Mutating a minibinder against a Listeria booriae protein

A tyrosine on one of the target's helices was the landmark of this site, offering an aromatic ring amid many charged side chains. The target was the dATP/dGTP diphosphohydrolase N-terminal domain-containing protein of Listeria booriae, possibly just one domain of it, and the binder was a 93-residue minibinder. All structures and binding effects here were predicted by computation, and none was measured.

Target sequence: MKQVEIRSEVLGFAEQMEKRLQSHDDRPGWKKEPDAYLYDLLVSKVEKLGVTDFSDREAHLKLTTDIANFAMMLNDNMRRKEREHESRN

Starting binder: SELRRELAAVKAERERVREEFDRRQVADGYGSDEPLTEAMEAKRAEYVRLATGPNGPEVRAAFFAALRRHRDVMRGFLAREARLRELIEEAER

In silico complex, binder last:
């Protein structure tokens, strides 16, 4: 299996995502949250982004990073469920 | 100029409406960059419980309806601002 090379934009965004996650370390982790709740928060960020003035650079960066983090959380929860399903057989 | 004053007033009202909505989200425990208070955590936990309970679809639909109402209001402001900018551009040509 060939190893996937990672673009610098992806690595840089991952660092931004991690910084946003650490700013909320006082919260329960996403692994303890229902997927429906995480999805609802994702939707709220997408809707807010859609009405945020493009000139507000800081707001755009925060919202896009939050959207990515919620998507990552949903992805991580699904992959964990798939691994648990496979190991039961 | 009257148009520029009107544009500034519309932008100020849009900002006031945005701030009010954001304050409501913070009070509900899911829009804050700051640590949650006990009251905010209670609101967050209440939503989670209701949204995953037997009436979850109705609870979540109400949440989405509130988001859509806010979006429509904000889109109205953005459209008014865009029209005013076109008028200013024409007047100052």
């Amino acid at each position: 299996m060939k190893q996937v090379e990672i673009r610098s934009e992806v690595l840089g965004f991952a660092e931004q995502m991690e910084k946003r996650l650490q700013s909320h370390d006082d919260r329960p982790g996403w692994k303890k949250e229902p997927d429906a709740y995480l999805y609802d928060l994702l939707v709220s960020k997408v809707e807010k982004l859609g009405v945020t003035d493009f000139s507000d650079r800081e707001a755009h960066l925060k919202l896009t990073t939050d959207i990515a983090n919620f998507a990552m959380m949903l992805n991580d929860n699904m992959r964990r469920k798939e691994r648990e399903h496979e190991s039961r057989n | 100029s009257e148009l520029r004053r009107e544009l500034a007033a519309v932008k100020a009202e849009r900002e006031r409406v945005r701030e009010e909505f954001d304050r409501r989200q913070v009070a509900d425990g899911y829009g804050s960059d700051e640590p949650l208070t006990e009251a905010m955590e209670a609101k967050r936990a209440e939503y989670v419980r209701l949204a995953t309970g037997p009436n979850g679809p109705e609870v979540r639909a109400a949440f989405f309806a509130a988001l859509r109402r806010h979006r429509d209001v904000m889109r109205g402001f953005l459209a008014r601002e865009a029209r005013l900018r076109e008028l200013i551009e024409e007047a100052e040509r």

In the starting model, the binder's second helix lay against target Pro34 and Tyr37, and its third helix ran along the target from Ala36 to Val51. The first helix supplied salt bridges, and the loop after it reached target Arg20, Arg27 and Lys62. Each round mutated the reference, meaning the best binder so far, and was compared with it. Mutations were carried forward only when a variant became the new reference.

Round 1 changed tyrosine 47 to glutamate and arginine 85 to histidine, and was predicted to diminish binding. On the binder's second helix, Tyr47 had rested against target Tyr37 and hydrogen-bonded to target Asp40. Glutamate kept neither contact and brought a negative charge toward that aspartate. Position 85 had no stable partner before or after, so the lost tyrosine was the likelier cause, although it was not isolated.

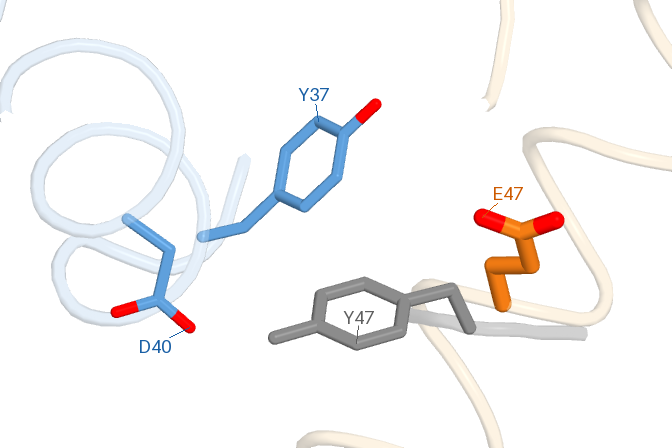
Tyrosine 47 to glutamate, with the old side chain in gray, the new one in orange, and target Tyr37 and Asp40 in blue. Throughout, dashed lines are the polar contacts of just the one model drawn; the description keeps to bonds found in a majority of the models.

Round 2 combined aspartate 22 to proline, phenylalanine 64 to valine and leucine 78 to phenylalanine, for a predicted loss. The first helix gave up its salt bridge to target Lys48. On the third helix, Phe64 had covered target Tyr39, Asp40 and Val43, whereas valine only grazed Val43, and Phe78 hardly met target Val51, where leucine had packed. The binder also shifted on the target.

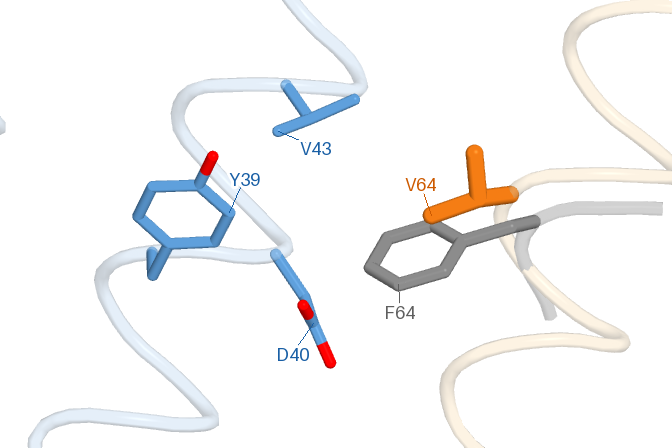
Phenylalanine 64 to valine, with target Tyr39, Asp40 and Val43.

Round 3, arginine 60 to valine with phenylalanine 63 to alanine, had a strongly negative predicted effect. Both third-helix residues had lain against target Asp40, with Arg60 forming a salt bridge to it and Phe63 also reaching target Ser44. The variant could not be placed reliably, perhaps because the small replacements removed charge pairing and packing together.

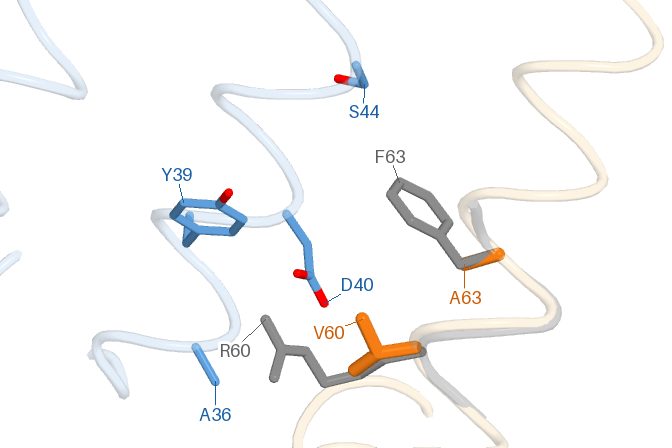
Arginine 60 to valine and phenylalanine 63 to alanine, laid onto the earlier pose beside target Ala36, Tyr39, Asp40 and Ser44.

Round 4 mutated glutamate 34 to glycine and left predicted binding essentially unchanged. This loop glutamate had only brushed target Arg27, so its side chain probably contributed little. Glycine made a backbone hydrogen bond to that arginine, but the variant was not adopted.

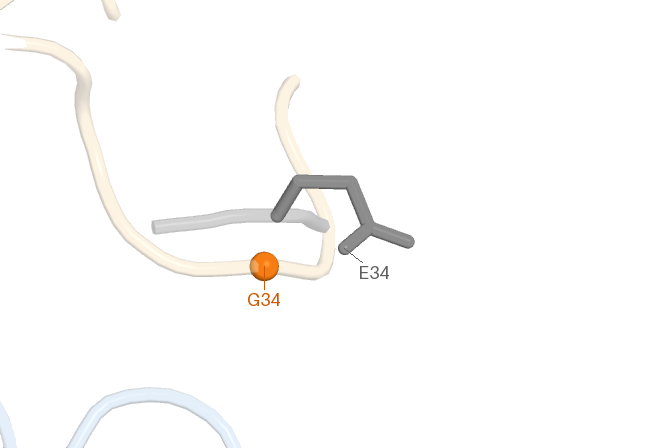
Glutamate 34 to glycine, with no target residue near enough to be drawn.

In round 5, arginine 44 to proline and arginine 60 to lysine gave a large predicted loss. Binder Arg44 had paired with target Glu33 and leaned on target Tyr37, while binder Arg60 had paired with target Asp40. No trustworthy complex emerged. Proline may have disrupted the second helix, and lysine may have matched arginine's geometry poorly despite keeping its charge.

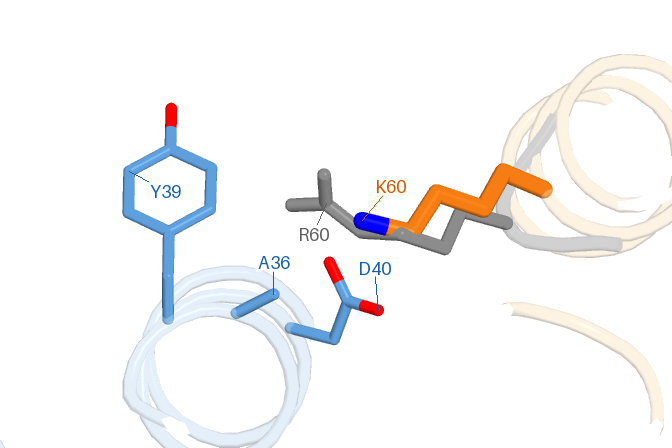
Arginine 60 to lysine, with target Ala36, Tyr39 and Asp40.

Round 6 tested aspartate 22 to proline alone, and the variant was predicted to bind more weakly. The salt bridge to target Lys48 vanished and the binder moved, picking up loop contacts that evidently did not compensate. Either the missing charge or proline's poor fit in a helix could have been responsible.

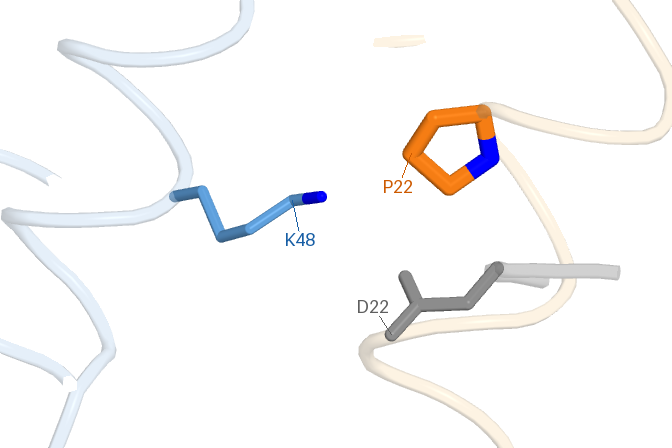
Aspartate 22 to proline near target Lys48, with the old binder laid onto the new pose.

Round 7 paired glutamate 34 to glycine with phenylalanine 63 to leucine and was predicted to boost binding, making it the new reference. Gly34 again bonded to target Arg27, and Leu63 stayed against target Asp40 while letting go of Ser44. In the binder's loop, Ala27 gained a backbone hydrogen bond to target Tyr37, and Asp28 a salt bridge to target Lys45. Since the glycine alone had been neutral, the leucine or the combination probably mattered, perhaps by letting the loop settle.

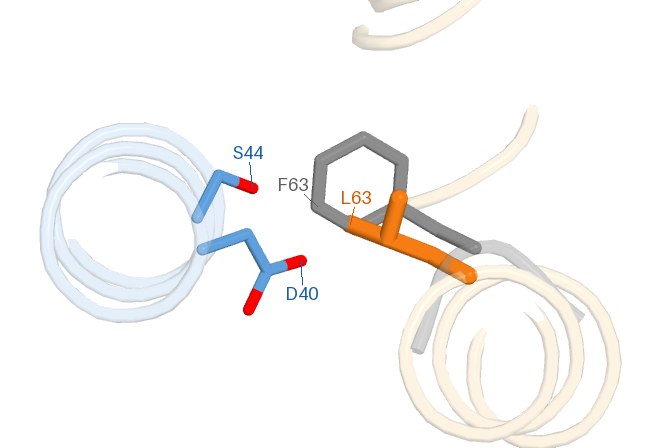
Phenylalanine 63 to leucine, with target Asp40 and Ser44.

Round 8 changed serine 32 to aspartate, and the predicted effect was negative. This loop position traded a backbone hydrogen bond to target His24 for a salt bridge to target Lys45, close to the target's negatively charged Asp66. The contacts just gained by binder Ala27 and Asp28 disappeared, suggesting that the two binder aspartates competed for one lysine in this setting.

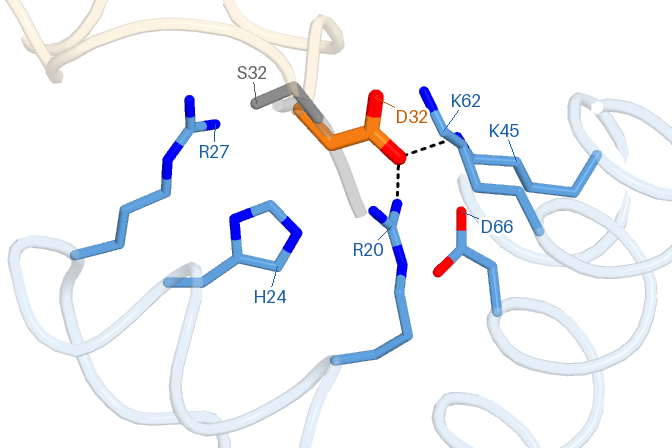
Serine 32 to aspartate, with target residues including His24, Lys45 and Asp66.

Round 9, aspartate 33 to glutamate with methionine 74 to phenylalanine, was predicted to diminish binding. In the loop, Glu33 preserved the salt bridges to target Arg20 and Lys62, and on the third helix Phe74 sat against target Val51 as methionine had. The contacts did not explain the loss.

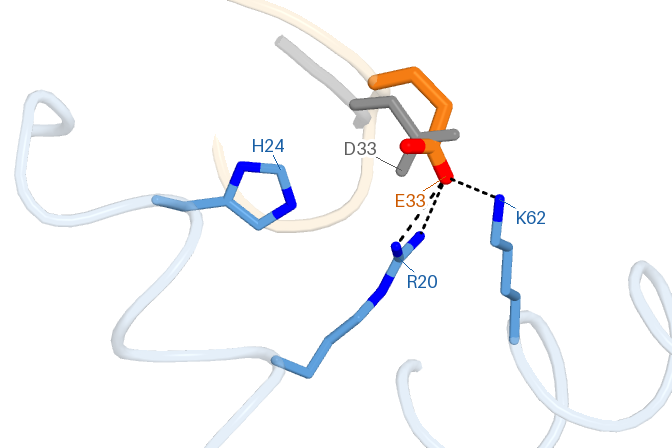
Aspartate 33 to glutamate, with target Arg20, His24 and Lys62.

Round 10 brought arginine 14 to valine, aspartate 33 to asparagine and arginine 44 to isoleucine, and the variant was predicted to bind much more weakly. All three had formed salt bridges: Arg14 with target Asp53, Asp33 with target Arg20 and Lys62, and Arg44 with target Glu33. With neutral replacements, the binder's placement became uncertain. Charge pairing therefore seemed important collectively, though no single bridge could be blamed.

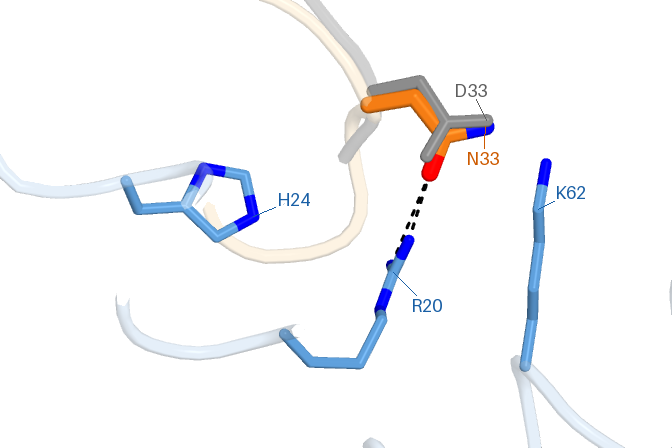
Aspartate 33 to asparagine, with target Arg20, His24 and Lys62.

Round 11 combined serine 32 to aspartate, leucine 36 to tyrosine and phenylalanine 64 to glutamine, for a predicted gain, and all three entered the reference. In the loop, Leu36 had touched only target Arg27, whereas tyrosine spread across target Asp26, Arg27 and Pro28 and added a backbone hydrogen bond to Asp26. Binder Asp32 and Gln64 made only glancing contacts, and binder Tyr30 lost some of its own. The broad ring of Tyr36 was a plausible source of the gain, especially as Asp32 alone had been unfavorable, but it was never tested separately.

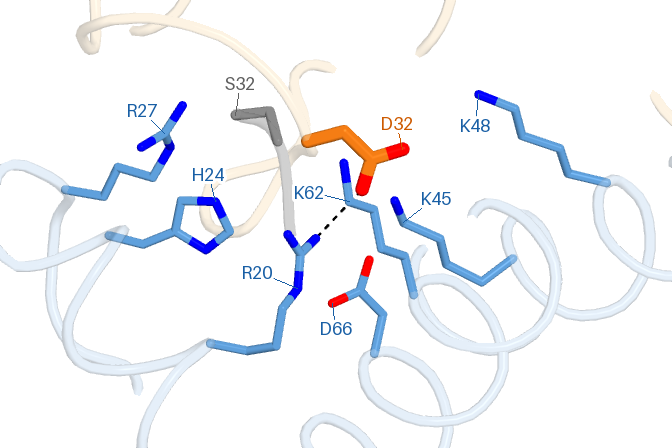
Serine 32 to aspartate, with target residues including Arg20, His24, Lys45 and Lys48.

In round 12, glycine 29 to leucine made no appreciable difference to predicted binding. The loop kept its backbone hydrogen bond to target Arg27, and leucine added packing against target Tyr37. There appeared to be room for a side chain but little benefit from this one, so the reference kept glycine.

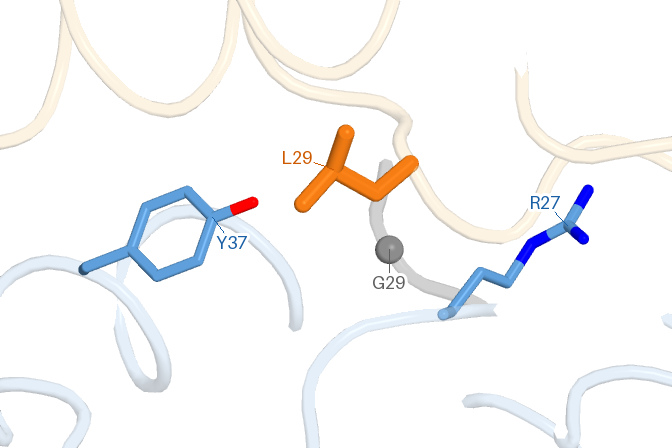
Glycine 29 to leucine, with target Arg27 and Tyr37.

Round 13 changed glutamine 25 to glutamate and valine 48 to leucine, with a strongly negative predicted effect. Locally both looked reasonable: Glu25 in the loop gained bonds to target Ser44 and Lys48, and Leu48 on the second helix retained valine's contacts with target Pro34 and Tyr37. However, binder Asp28 lost target Lys45, and binder Tyr30 lost target Phe70. The added bulk or charge may have displaced the loop.

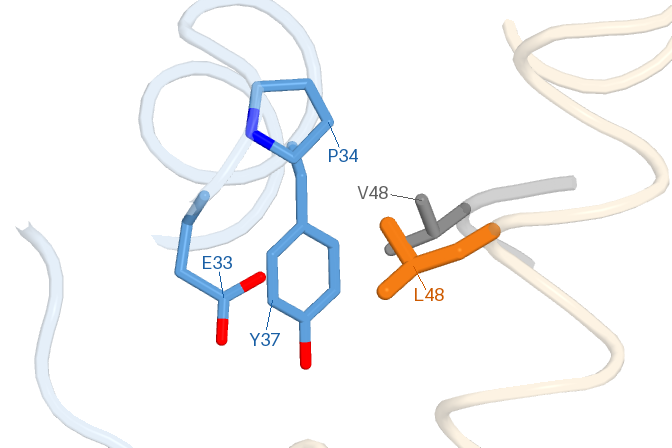
Valine 48 to leucine, with target Glu33, Pro34 and Tyr37.

Round 14, valine 48 to phenylalanine alone, produced a large predicted loss. The ring still met target Pro34 and Tyr37 and also reached Glu33, so missing contacts did not account for the result. Together with round 13, it suggested a tight space that suited valine better than larger side chains.

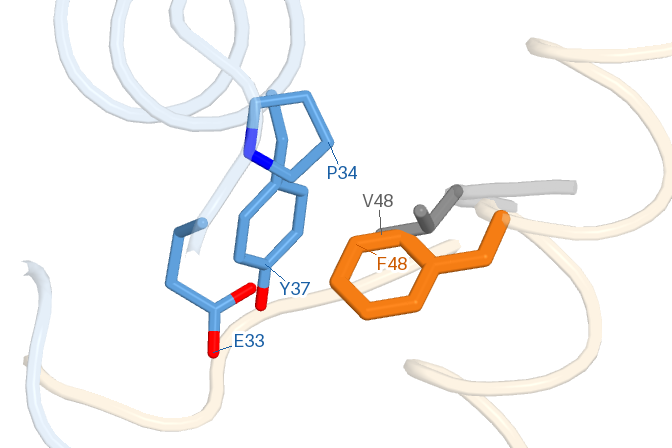
Valine 48 to phenylalanine, with target Glu33, Pro34 and Tyr37.

Round 15 mutated aspartate 22 to glutamate, and this variant, predicted to bind more tightly, became the reference. Glutamate kept the salt bridge to target Lys48 and also packed against that lysine, while binder Tyr30 regained its contacts with target Gly29. The extra methylene probably gave a more comfortable reach, and glutamate generally suits helices better than aspartate or proline.

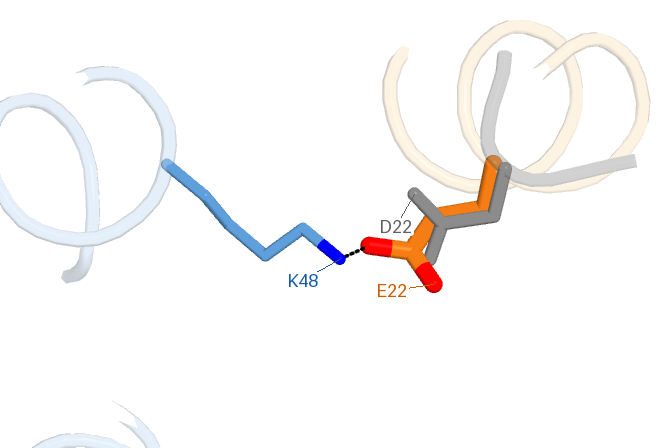
Aspartate 22 to glutamate, with target Lys48.

Round 16 paired glycine 29 to glutamine with tyrosine 47 to asparagine and was predicted to diminish binding sharply. Gln29 added hydrogen bonds to target Glu33 and Tyr37, but Asn47 scarcely reached Tyr37 and lost the tyrosine's hold on target Asp40. Position 29 had tolerated leucine, and round 1 had also removed Tyr47, so the missing ring was the more probable cause.

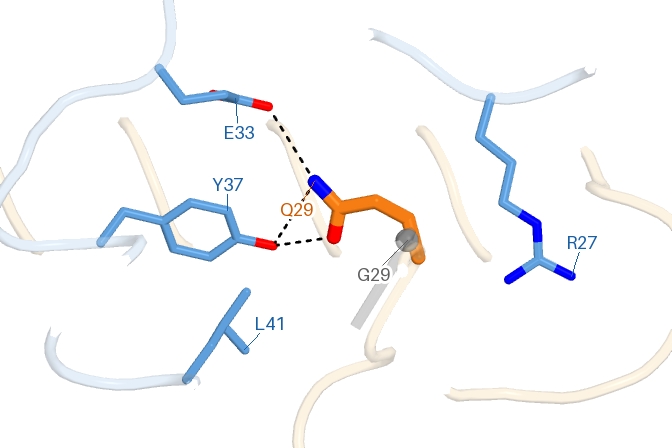
Glycine 29 to glutamine, with target Arg27, Glu33, Tyr37 and Leu41.

In round 17, aspartate 28 to glutamate and glutamine 64 to threonine gave a predicted loss. Binder Asp28 had nestled against target Leu41 and Phe70 while pairing with Lys45, and the longer glutamate made only faint contacts, perhaps because it no longer fitted. Threonine dropped the hydrogen bond that Gln64 by then made to target Asp40. Either mutation could have contributed.

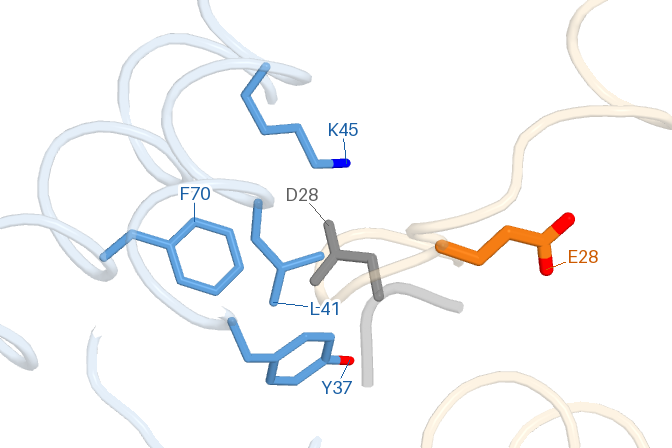
Aspartate 28 to glutamate, with target Tyr37, Leu41, Lys45 and Phe70.

Round 18 changed leucine 67 to proline, and the variant was predicted to bind far more weakly. Leucine had rested on target Val43 and Ser44, whereas proline made no lasting contact. The binder shifted, and its loop lost contacts with target Tyr37 and Lys45. Besides removing hydrophobic packing, proline probably distorted the third helix.

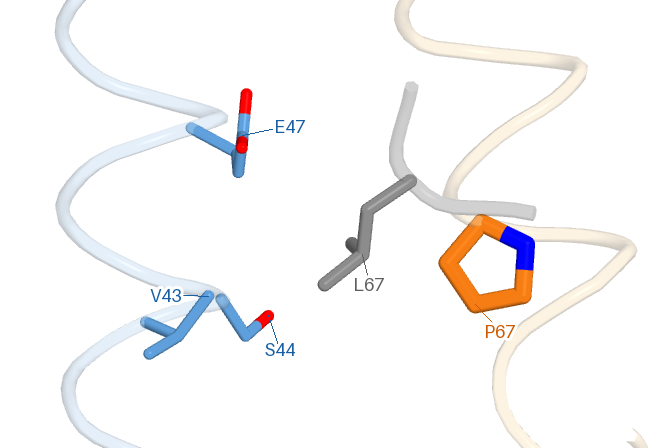
Leucine 67 to proline, with target Val43, Ser44 and Glu47.

Round 19, arginine 85 to glutamate, had a neutral predicted effect and was not retained. Near the end of the third helix, arginine had only skimmed target Asp53, and glutamate had no stable partner. Tolerance of a reversed charge suggested that the position lay outside the working interface.

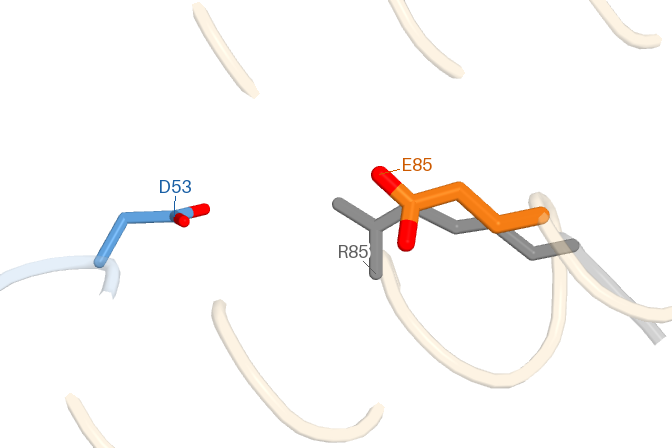
Arginine 85 to glutamate, with target Asp53.

The best design overall was the reference from round 15, carrying Glu22, Asp32, Gly34, Tyr36, Leu63 and Gln64. It was predicted to bind much more tightly than the starting binder, and its interface was modelled with confidence.

Final binder: SELRRELAAVKAERERVREEFERRQVADGYGDDGPYTEAMEAKRAEYVRLATGPNGPEVRAALQAALRRHRDVMRGFLAREARLRELIEEAER

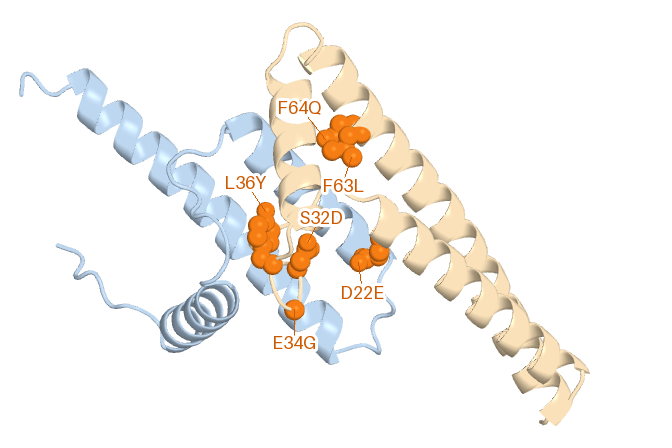
The final complex, with the target in pale blue, the binder in pale orange and the side chains that differ from the start as orange spheres.

Overall, the predictions favored a binder that enclosed target Tyr37 and Asp40, using an aromatic hydrogen-bond donor at position 47, a compact valine at 48 and arginines at 44 and 60. Along the third helix, the preferred design packed with Leu63, Leu67, Met74 and Leu78 and accepted polar Gln64. It met the target's basic residues with acids of suitable length: glutamate at 22 for Lys48, aspartate at 28 for Lys45, and aspartate at 33 for Arg20 and Lys62. Its loop added backbone hydrogen bonds and broad packing from Tyr30 and Tyr36. Several of these preferences rested on combined mutations or on modelled contacts alone. The predictions argued against prolines in the contacting helices, extra bulk at 48, small polar replacements for Tyr47 and removing several salt bridges at once.